Nanobody mutations against elongation factor P

Target, elongation factor P from Bacteria candidate phyla: MASFTDQIKKDMYIKIDGSVYLVTDRRYKTQGRQGGLIIFGAKNIETGQLINQTVKAGTKFEEVETSYSEMQYLYVDGESAYFMNTSTYETIPVNLEMIGDYAQYLKEGDKYLVMFYEGKPVNLRKNSTVELKVVESVDAVKGDTANSATKIVTTETGYKVKVPLFIKQGDVLVINTETGEYSGRA

Starting nanobody, numbered sequentially along the chain: QVQLQESGGGLVQPGGSLRLSCAASGSTSGIKQMGWYRQDPGKGRELVALIKNDGSTHYAGSVKGRFTISRDNAKNTVYLEMSSLKPEDTAVYYCNAEVKKTEYSGKFFWGQGTQVTVSS

Modelled complex:
Amino acid sequence: MASFTDQIKKDMYIKIDGSVYLVTDRRYKTQGRQGGLIIFGAKNIETGQLINQTVKAGTKFEEVETSYSEMQYLYVDGESAYFMNTSTYETIPVNLEMIGDYAQYLKEGDKYLVMFYEGKPVNLRKNSTVELKVVESVDAVKGDTANSATKIVTTETGYKVKVPLFIKQGDVLVINTETGEYSGRA
Amino acid sequence: QVQLQESGGGLVQPGGSLRLSCAASGSTSGIKQMGWYRQDPGKGRELVALIKNDGSTHYAGSVKGRFTISRDNAKNTVYLEMSSLKPEDTAVYYCNAEVKKTEYSGKFFWGQGTQVTVSS
Repeated sequence: MASFTDQIKKDMYIKIDGSVYLVTDRRYKTQGRQGGLIIFGAKNIETGQLINQTVKAGTKFEEVETSYSEMQYLYVDGESAYFMNTSTYETIPVNLEMIGDYAQYLKEGDKYLVMFYEGKPVNLRKNSTVELKVVESVDAVKGDTANSATKIVTTETGYKVKVPLFIKQGDVLVINTETGEYSGRA
Repeated sequence: QVQLQESGGGLVQPGGSLRLSCAASGSTSGIKQMGWYRQDPGKGRELVALIKNDGSTHYAGSVKGRFTISRDNAKNTVYLEMSSLKPEDTAVYYCNAEVKKTEYSGKFFWGQGTQVTVSS
């Protein structure tokens, strides 16, 4: 089944001139009677290079087929996060540049879907929200700012986040993974 | 092919200490790091500590400050000094060695495991 440029969207993997890219953003621009343009940003998964492309809506493009494998997160070291297949005990690195800020939400020992392309580990499947438990909450000293409605807490992964004052140790936070911001209590 | 032999496990009271040893033999030149994992029955293996060829180390948060990993290169042997042991440290401890397999993957070799039991 053919893939058409109208279908390009954020977080899709596509092939451009023999290289694989992750689509980072997308917008549509009309050209009056000539139809529309799809304008999108993309990151080369091998080099990290960012590009912008403009293509006519309704033309063919090559979508990349990827696969996922569930793996246990071990640790971060250098430029990679390391994961282990729990059946074979084979380890693989996933480049931190591709994982990005999402690495701050990874819990040691938990399982994640690692994405592969042509046998190479390239990224993780990223959820739009994550749940993180508060492990350390330091109450603000009276007199910091009279108008402060928030405080910083430390979560179980070490990620620090600004939350409303009513949040306590032991609470489970919903975090928006694109902004890193508190979105609610689970 | 790397063969790993653990020793030093046993029964110890809470607050006690043990020293685990792991001797590597066979094709050891490809080892890029060695370490210790532990496993409760029915669960996956959990990283405890690792040491790289350059001497850098990593510890799981649950053991940091209580366990120390070290290596004797002359004996191809890795040690885990365990102190302030708690009942939750009870597990089978596995030595492992990671050998680079491809640019994008490594392969773990495992010892047979040594039981550590912390109970009064």

Everything said here about binding, structures and outcomes alike, comes from computed predictions rather than measurements.

Step 1. Gly106Ala, in the binder's CDR3, scored about level with the starting design, which remained the current lead. The glycine had hydrogen-bonded to target Thr91, including backbone to backbone, the way neighbouring strands pair. The alanine variant could not be placed reliably on the target, so there was no telling whether that pairing survived the added methyl group.

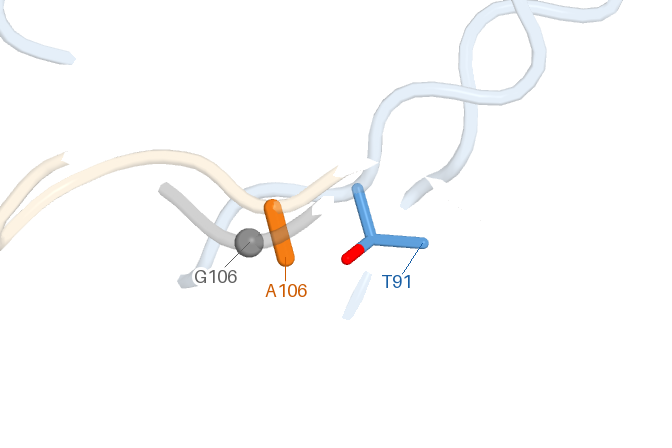
Gly106Ala beside target Thr91, with the old side chain in gray, the new one in orange and target residues in blue. Each close-up shows one of several predicted models, with close polar atoms joined by dashes; the text goes by what most predictions agree on, which may be fewer bonds.

Step 2. Lys52Phe + Gly106His scored below the current lead. Binder Lys52, in CDR2, had formed a salt bridge with target Asp77, which an uncharged phenylalanine cannot do, while histidine put a ring where the CDR3 backbone met target Thr91. The predicted arrangement was uncertain, and either mutation or both could have caused the drop.

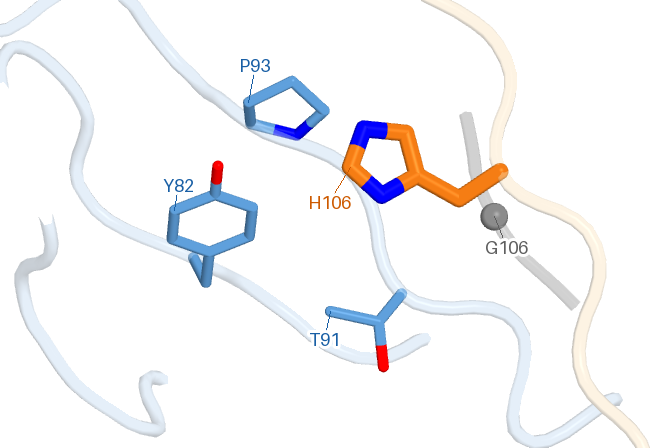
Gly106His with target Tyr82, Thr91 and Pro93.

Step 3. Lys107Leu, in CDR3, scored far above the starting design and became the current lead. The lysine had made no consistent contact, whereas leucine packed against target Tyr89, and binder framework residue Tyr37 gained packing on target Leu74. A likely reading is that a compact hydrophobic side chain suited this aromatic patch better than a flexible, charged one and helped seat the surrounding surface.

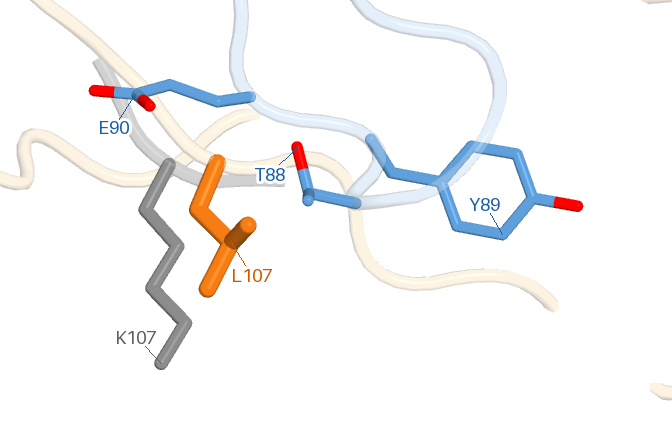
Lys107Leu with target Thr88, Tyr89 and Glu90.

Step 4. With Lys52Tyr, the design scored far below the current lead, and no dependable binding geometry emerged. Tyrosine can donate a hydrogen bond, but it lacks the positive charge that had paired the binder's lysine with target Asp77. Losing that salt bridge probably mattered, though the rigid ring may also have fitted poorly.

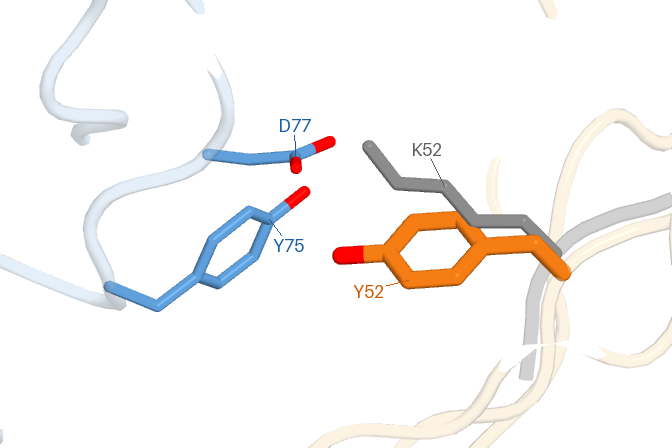
Lys52Tyr with target Tyr75 and Asp77.

Step 5. Gly106Thr also scored far below the current lead. Threonine branches right next to the backbone and restricts its shape, which may have interfered with the hydrogen bonds the binder's glycine made to target Thr91. The modelled complex was too uncertain to confirm this.

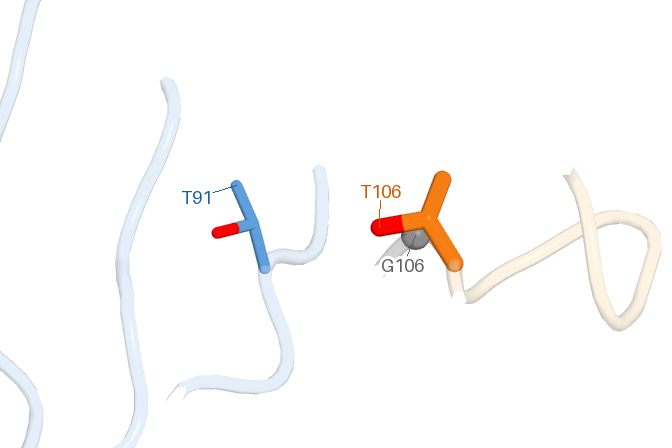
Gly106Thr beside target Thr91.

Step 6. Lys107's replacement was itself mutated in Leu107Phe, which scored far below the current lead. The binder's leucine had rested on target Tyr89, and although phenylalanine is also hydrophobic, the variant had no trustworthy placement. A larger, flat side chain may not have fitted the same space.

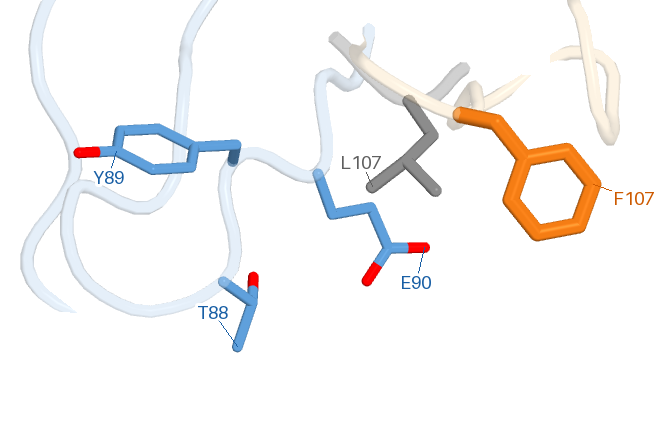
Leu107Phe laid onto the earlier design's pose, with target Thr88, Tyr89 and Glu90.

Step 7. Leu107Trp scored far below the current lead as well, again without a reliable model of the complex. With both aromatic replacements faring poorly, the binder's contact with target Tyr89 seemed to depend on leucine's size and shape as well as its hydrophobicity. Leu107 stayed.

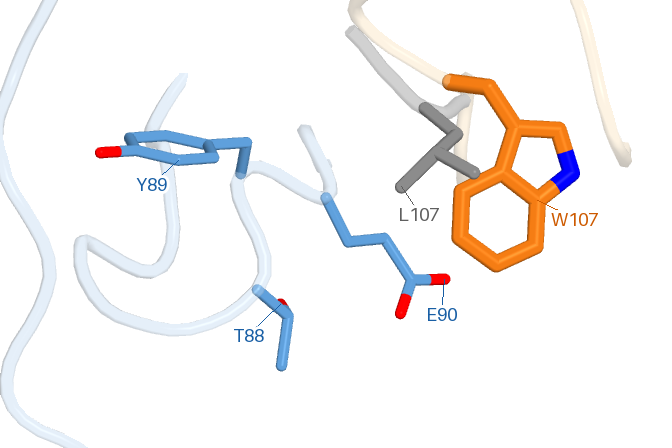
Leu107Trp with target Thr88, Tyr89 and Glu90.

Step 8. Glu98Gln, in CDR3, left the design scoring far below the current lead. The binder's glutamate had hydrogen-bonded to target Thr91 and packed against it. Glutamine is nearly the same size, but a neutral amide is generally a weaker hydrogen-bond acceptor than a carboxylate. That pointed to a need for the acidic group, although the variant's position on the target was too unclear to show what had changed.

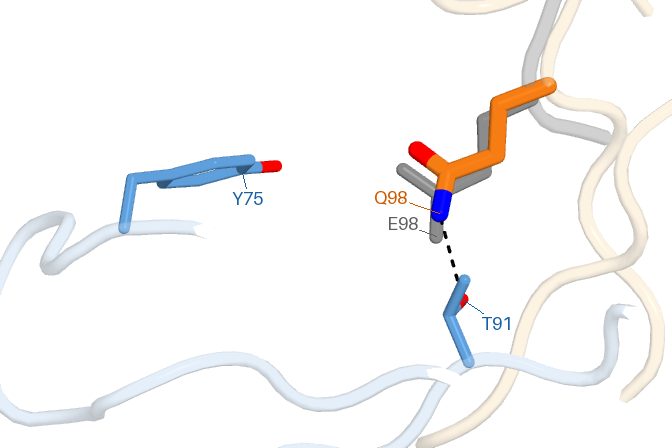
Glu98Gln with target Tyr75 and Thr91.

Step 9. Tyr104Val, also in CDR3, scored below the current lead. The tyrosine had packed on target Pro93, Lys120 and Pro121 and hydrogen-bonded to the backbone of target Gly119. Valine only grazed target Thr91, Ile92 and Pro93. It presumably lacked the reach and broad face with which an aromatic ring covers prolines and the hydrocarbon part of a lysine.

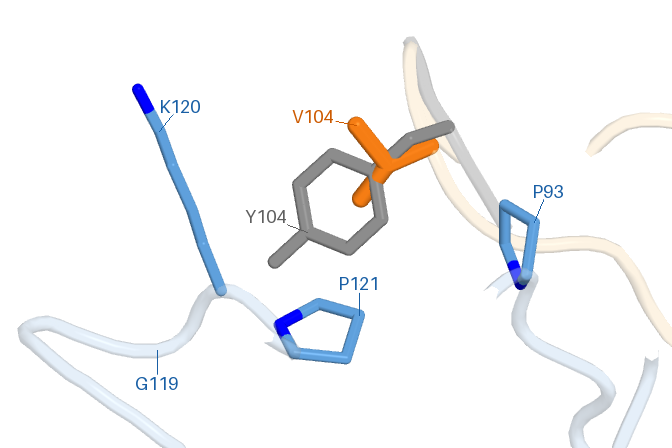
Tyr104Val with target Pro93, Gly119, Lys120 and Pro121.

Step 10. The pair Leu50Phe + Phe108His scored below the current lead. At binder position 50, in CDR2, phenylalanine packed on target Tyr75 as leucine had. In CDR3, Phe108 had packed on target Leu74, Met84 and Thr91, with its backbone bonded to that of target Tyr89. Histidine kept the backbone bond, packed on Met84 and Tyr89, and hydrogen-bonded to Thr91. Meanwhile, binder Glu98 and Gly106 each lost a hydrogen bond to Thr91, and binder Tyr104 came off target Pro121. The polar ring may have disturbed the bonding around Thr91, but the effects of the two mutations could not be separated.

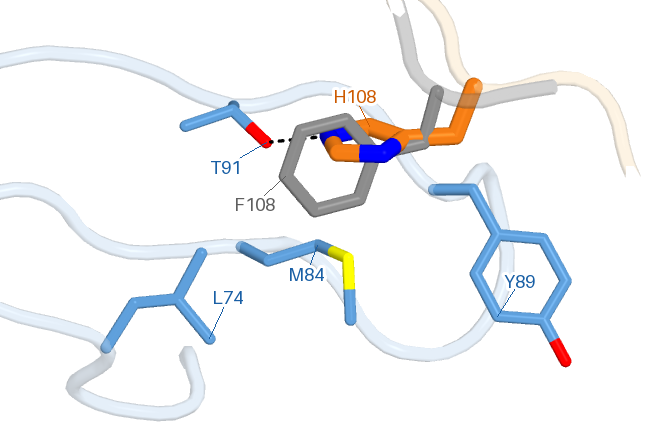
Phe108His with target Leu74, Met84, Tyr89 and Thr91.

Step 11. Phe108Leu scored above the current lead and took its place. The binder's leucine kept the packing on target Met84 and Thr91 and the backbone bond to target Tyr89, while giving up contact with target Leu74. The contacts alone did not explain the gain, though a smaller nonpolar side chain may have fitted more comfortably.

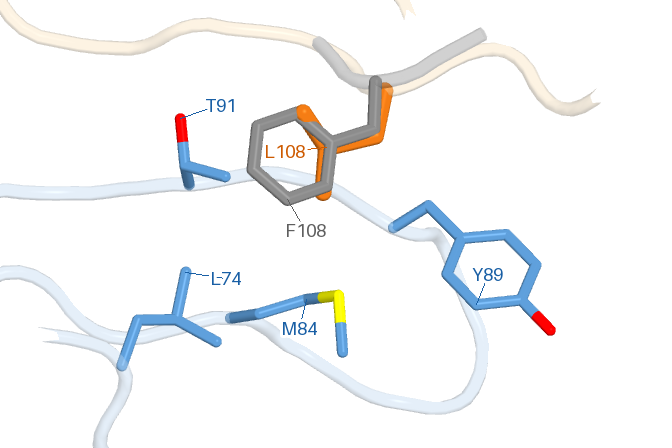
Phe108Leu with target Leu74, Met84, Tyr89 and Thr91.

Step 12. Leu108Trp scored far below the new lead and yielded no convincing arrangement with the target. Tryptophan was plausibly too bulky to sit on target Met84 and Thr91 while the binder's backbone stayed paired with target Tyr89.

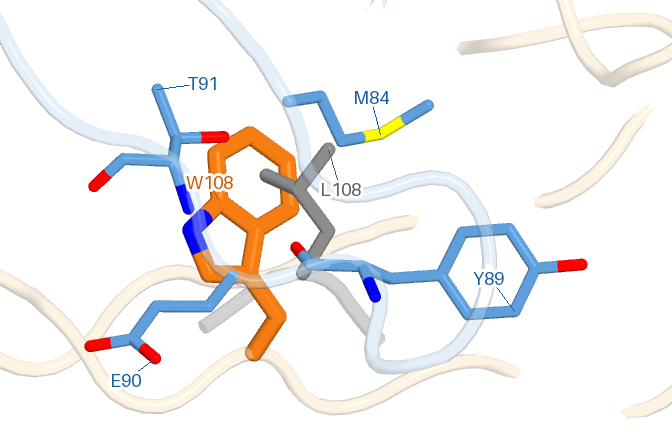
Leu108Trp with target Met84, Tyr89, Glu90 and Thr91.

Step 13. Gln33Ser + Thr102Asn scored above the current lead, and both mutations were carried forward. In the binder's CDR1, Gln33 had hydrogen-bonded to target Tyr75, whereas serine made no lasting contact. Position 102, in CDR3, had no stable contact before or after. Elsewhere, binder Lys52 gained a hydrogen bond and packing with Tyr75, binder His58 gained a hydrogen bond to target Asp77, and binder Glu98 stopped packing on target Thr91. The shorter serine may have made room for CDR2 to engage Tyr75, but neither mutation was tried alone, so the credit belonged to the pair.

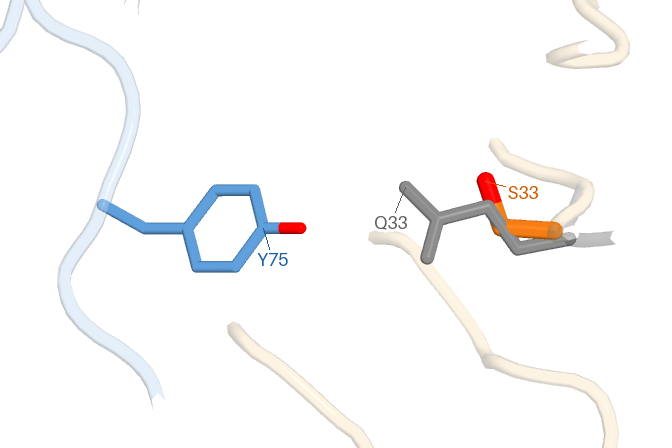
Gln33Ser beside target Tyr75.

Step 14. Tyr104Gln scored below the current lead. In this background the binder's tyrosine packed on target Pro93 and Lys120, and glutamine retained only Pro93. Binder Lys52 lost its hydrogen bond to target Tyr75, and binder His58 left target Asp77 and bonded to target Glu108, while binder Glu98 regained packing on target Thr91. As with valine, removing the ring appeared to leave this edge of the site less well covered.

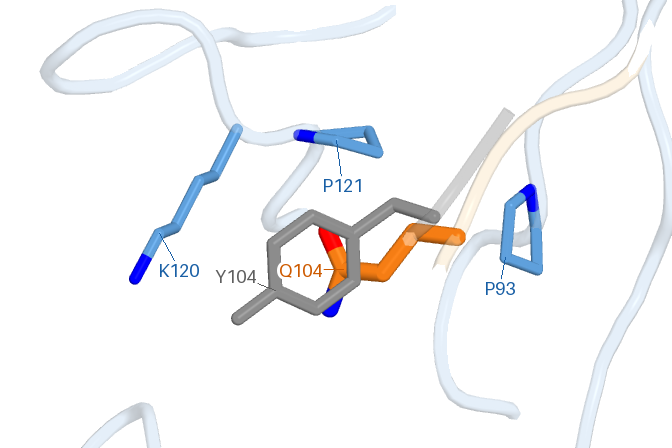
Tyr104Gln with target Pro93, Lys120 and Pro121.

Step 15. Leu108His scored far below the current lead. The binder's histidine packed on target Tyr89 and Thr91 and hydrogen-bonded to Thr91, but leucine's packing on target Met84 and backbone bond to Tyr89 were gone. Binder Lys52 also lost its hydrogen bond to target Tyr75, and binder His58 lost contact with target Asp77. The new polar bond seemed a poor trade for nonpolar packing and backbone pairing.

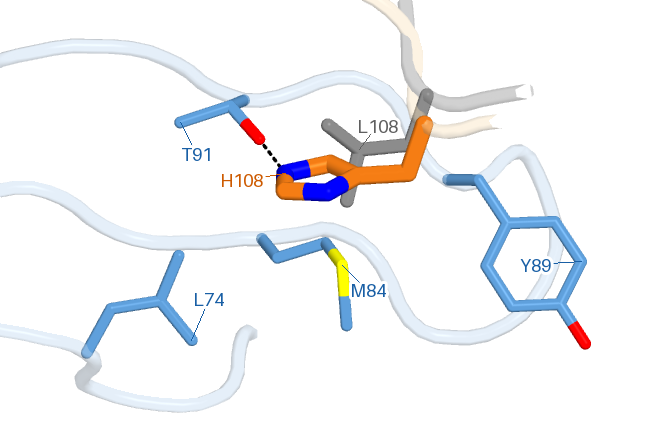
Leu108His with target Leu74, Met84, Tyr89 and Thr91.

Step 16. Together, Ser105Thr + Leu108Phe scored far below the current lead. Binder Ser105, in CDR3, had hydrogen-bonded to target Glu90 and packed on it, while threonine packed on Glu90 and target Ile92 without that bond. Phenylalanine kept leucine's contacts and reached target Leu74 again, and binder Glu98 regained packing on target Thr91. However, the binder's framework lost packing, Tyr37 on target Met84 and Leu47 on Leu74, and binder Lys52 lost its hydrogen bond to target Tyr75. The larger ring may have nudged the framework away, consistent with step 11, but the serine's lost bond could also have contributed.

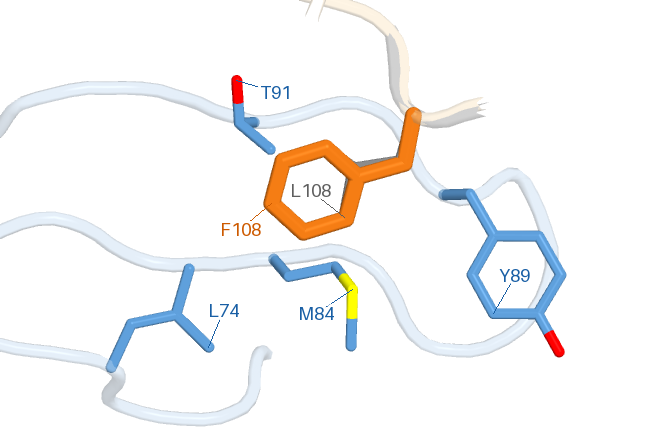
Leu108Phe with target Leu74, Met84, Tyr89 and Thr91.

Step 17. Gly106Tyr scored below the current lead. The binder's tyrosine preserved the backbone-to-backbone pairing with target Thr91 but lost glycine's additional hydrogen bond to that residue, and binder His58 lost contact with target Asp77. A large side chain could therefore be accommodated here, though apparently at some cost to the rest of the interface.

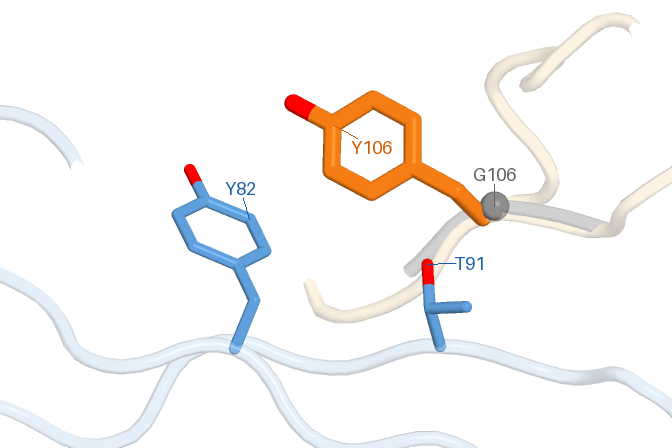
Gly106Tyr with target Tyr82 and Thr91.

The best design overall came from step 13 and carried Gln33Ser + Thr102Asn + Lys107Leu + Phe108Leu. It scored far above the starting nanobody, and its interface was predicted with moderate confidence.

Final sequence: QVQLQESGGGLVQPGGSLRLSCAASGSTSGIKSMGWYRQDPGKGRELVALIKNDGSTHYAGSVKGRFTISRDNAKNTVYLEMSSLKPEDTAVYYCNAEVKKNEYSGLLFWGQGTQVTVSS

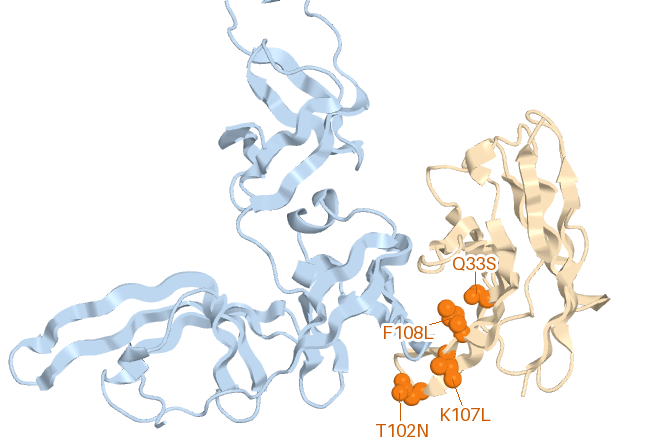
The whole final complex, with the target in pale blue, the binder in pale orange and the side chains that differ from the start as orange spheres.

For this target, the predictions favored a CDR3 that paired its backbone with target Tyr89 and Thr91 through binder positions 108 and 106. Glycine was the safest choice at 106, with alanine about level, and medium-sized, nonpolar leucine did best at both 107 and 108. In the final model, binder Leu108 packed on target Met84 and Thr91, while binder Leu107 lay against target Glu90. Around them, the predictions favored an acidic binder Glu98 for target Thr91 and an aromatic binder Tyr104 over target Pro93 and Lys120. Binder Lys101 and Ser105 supplied a salt bridge and a hydrogen bond to Glu90, though neither was tested alone.

Outside CDR3, the predictions favored a positively charged binder Lys52 at target Asp77 and Tyr75, supported by binder His58, with Ser33 and Asn102 kept as a pair. Binder Tyr37, Leu47, Leu50 and Trp110 covered the hydrophobic surface formed by target Leu74, Tyr75, Met84 and Tyr89. The changes to avoid, as predicted, were aromatic rings at binder positions 52, 107 and 108, threonine or a bulky side chain at 106, neutralizing Glu98, and removing the ring at 104.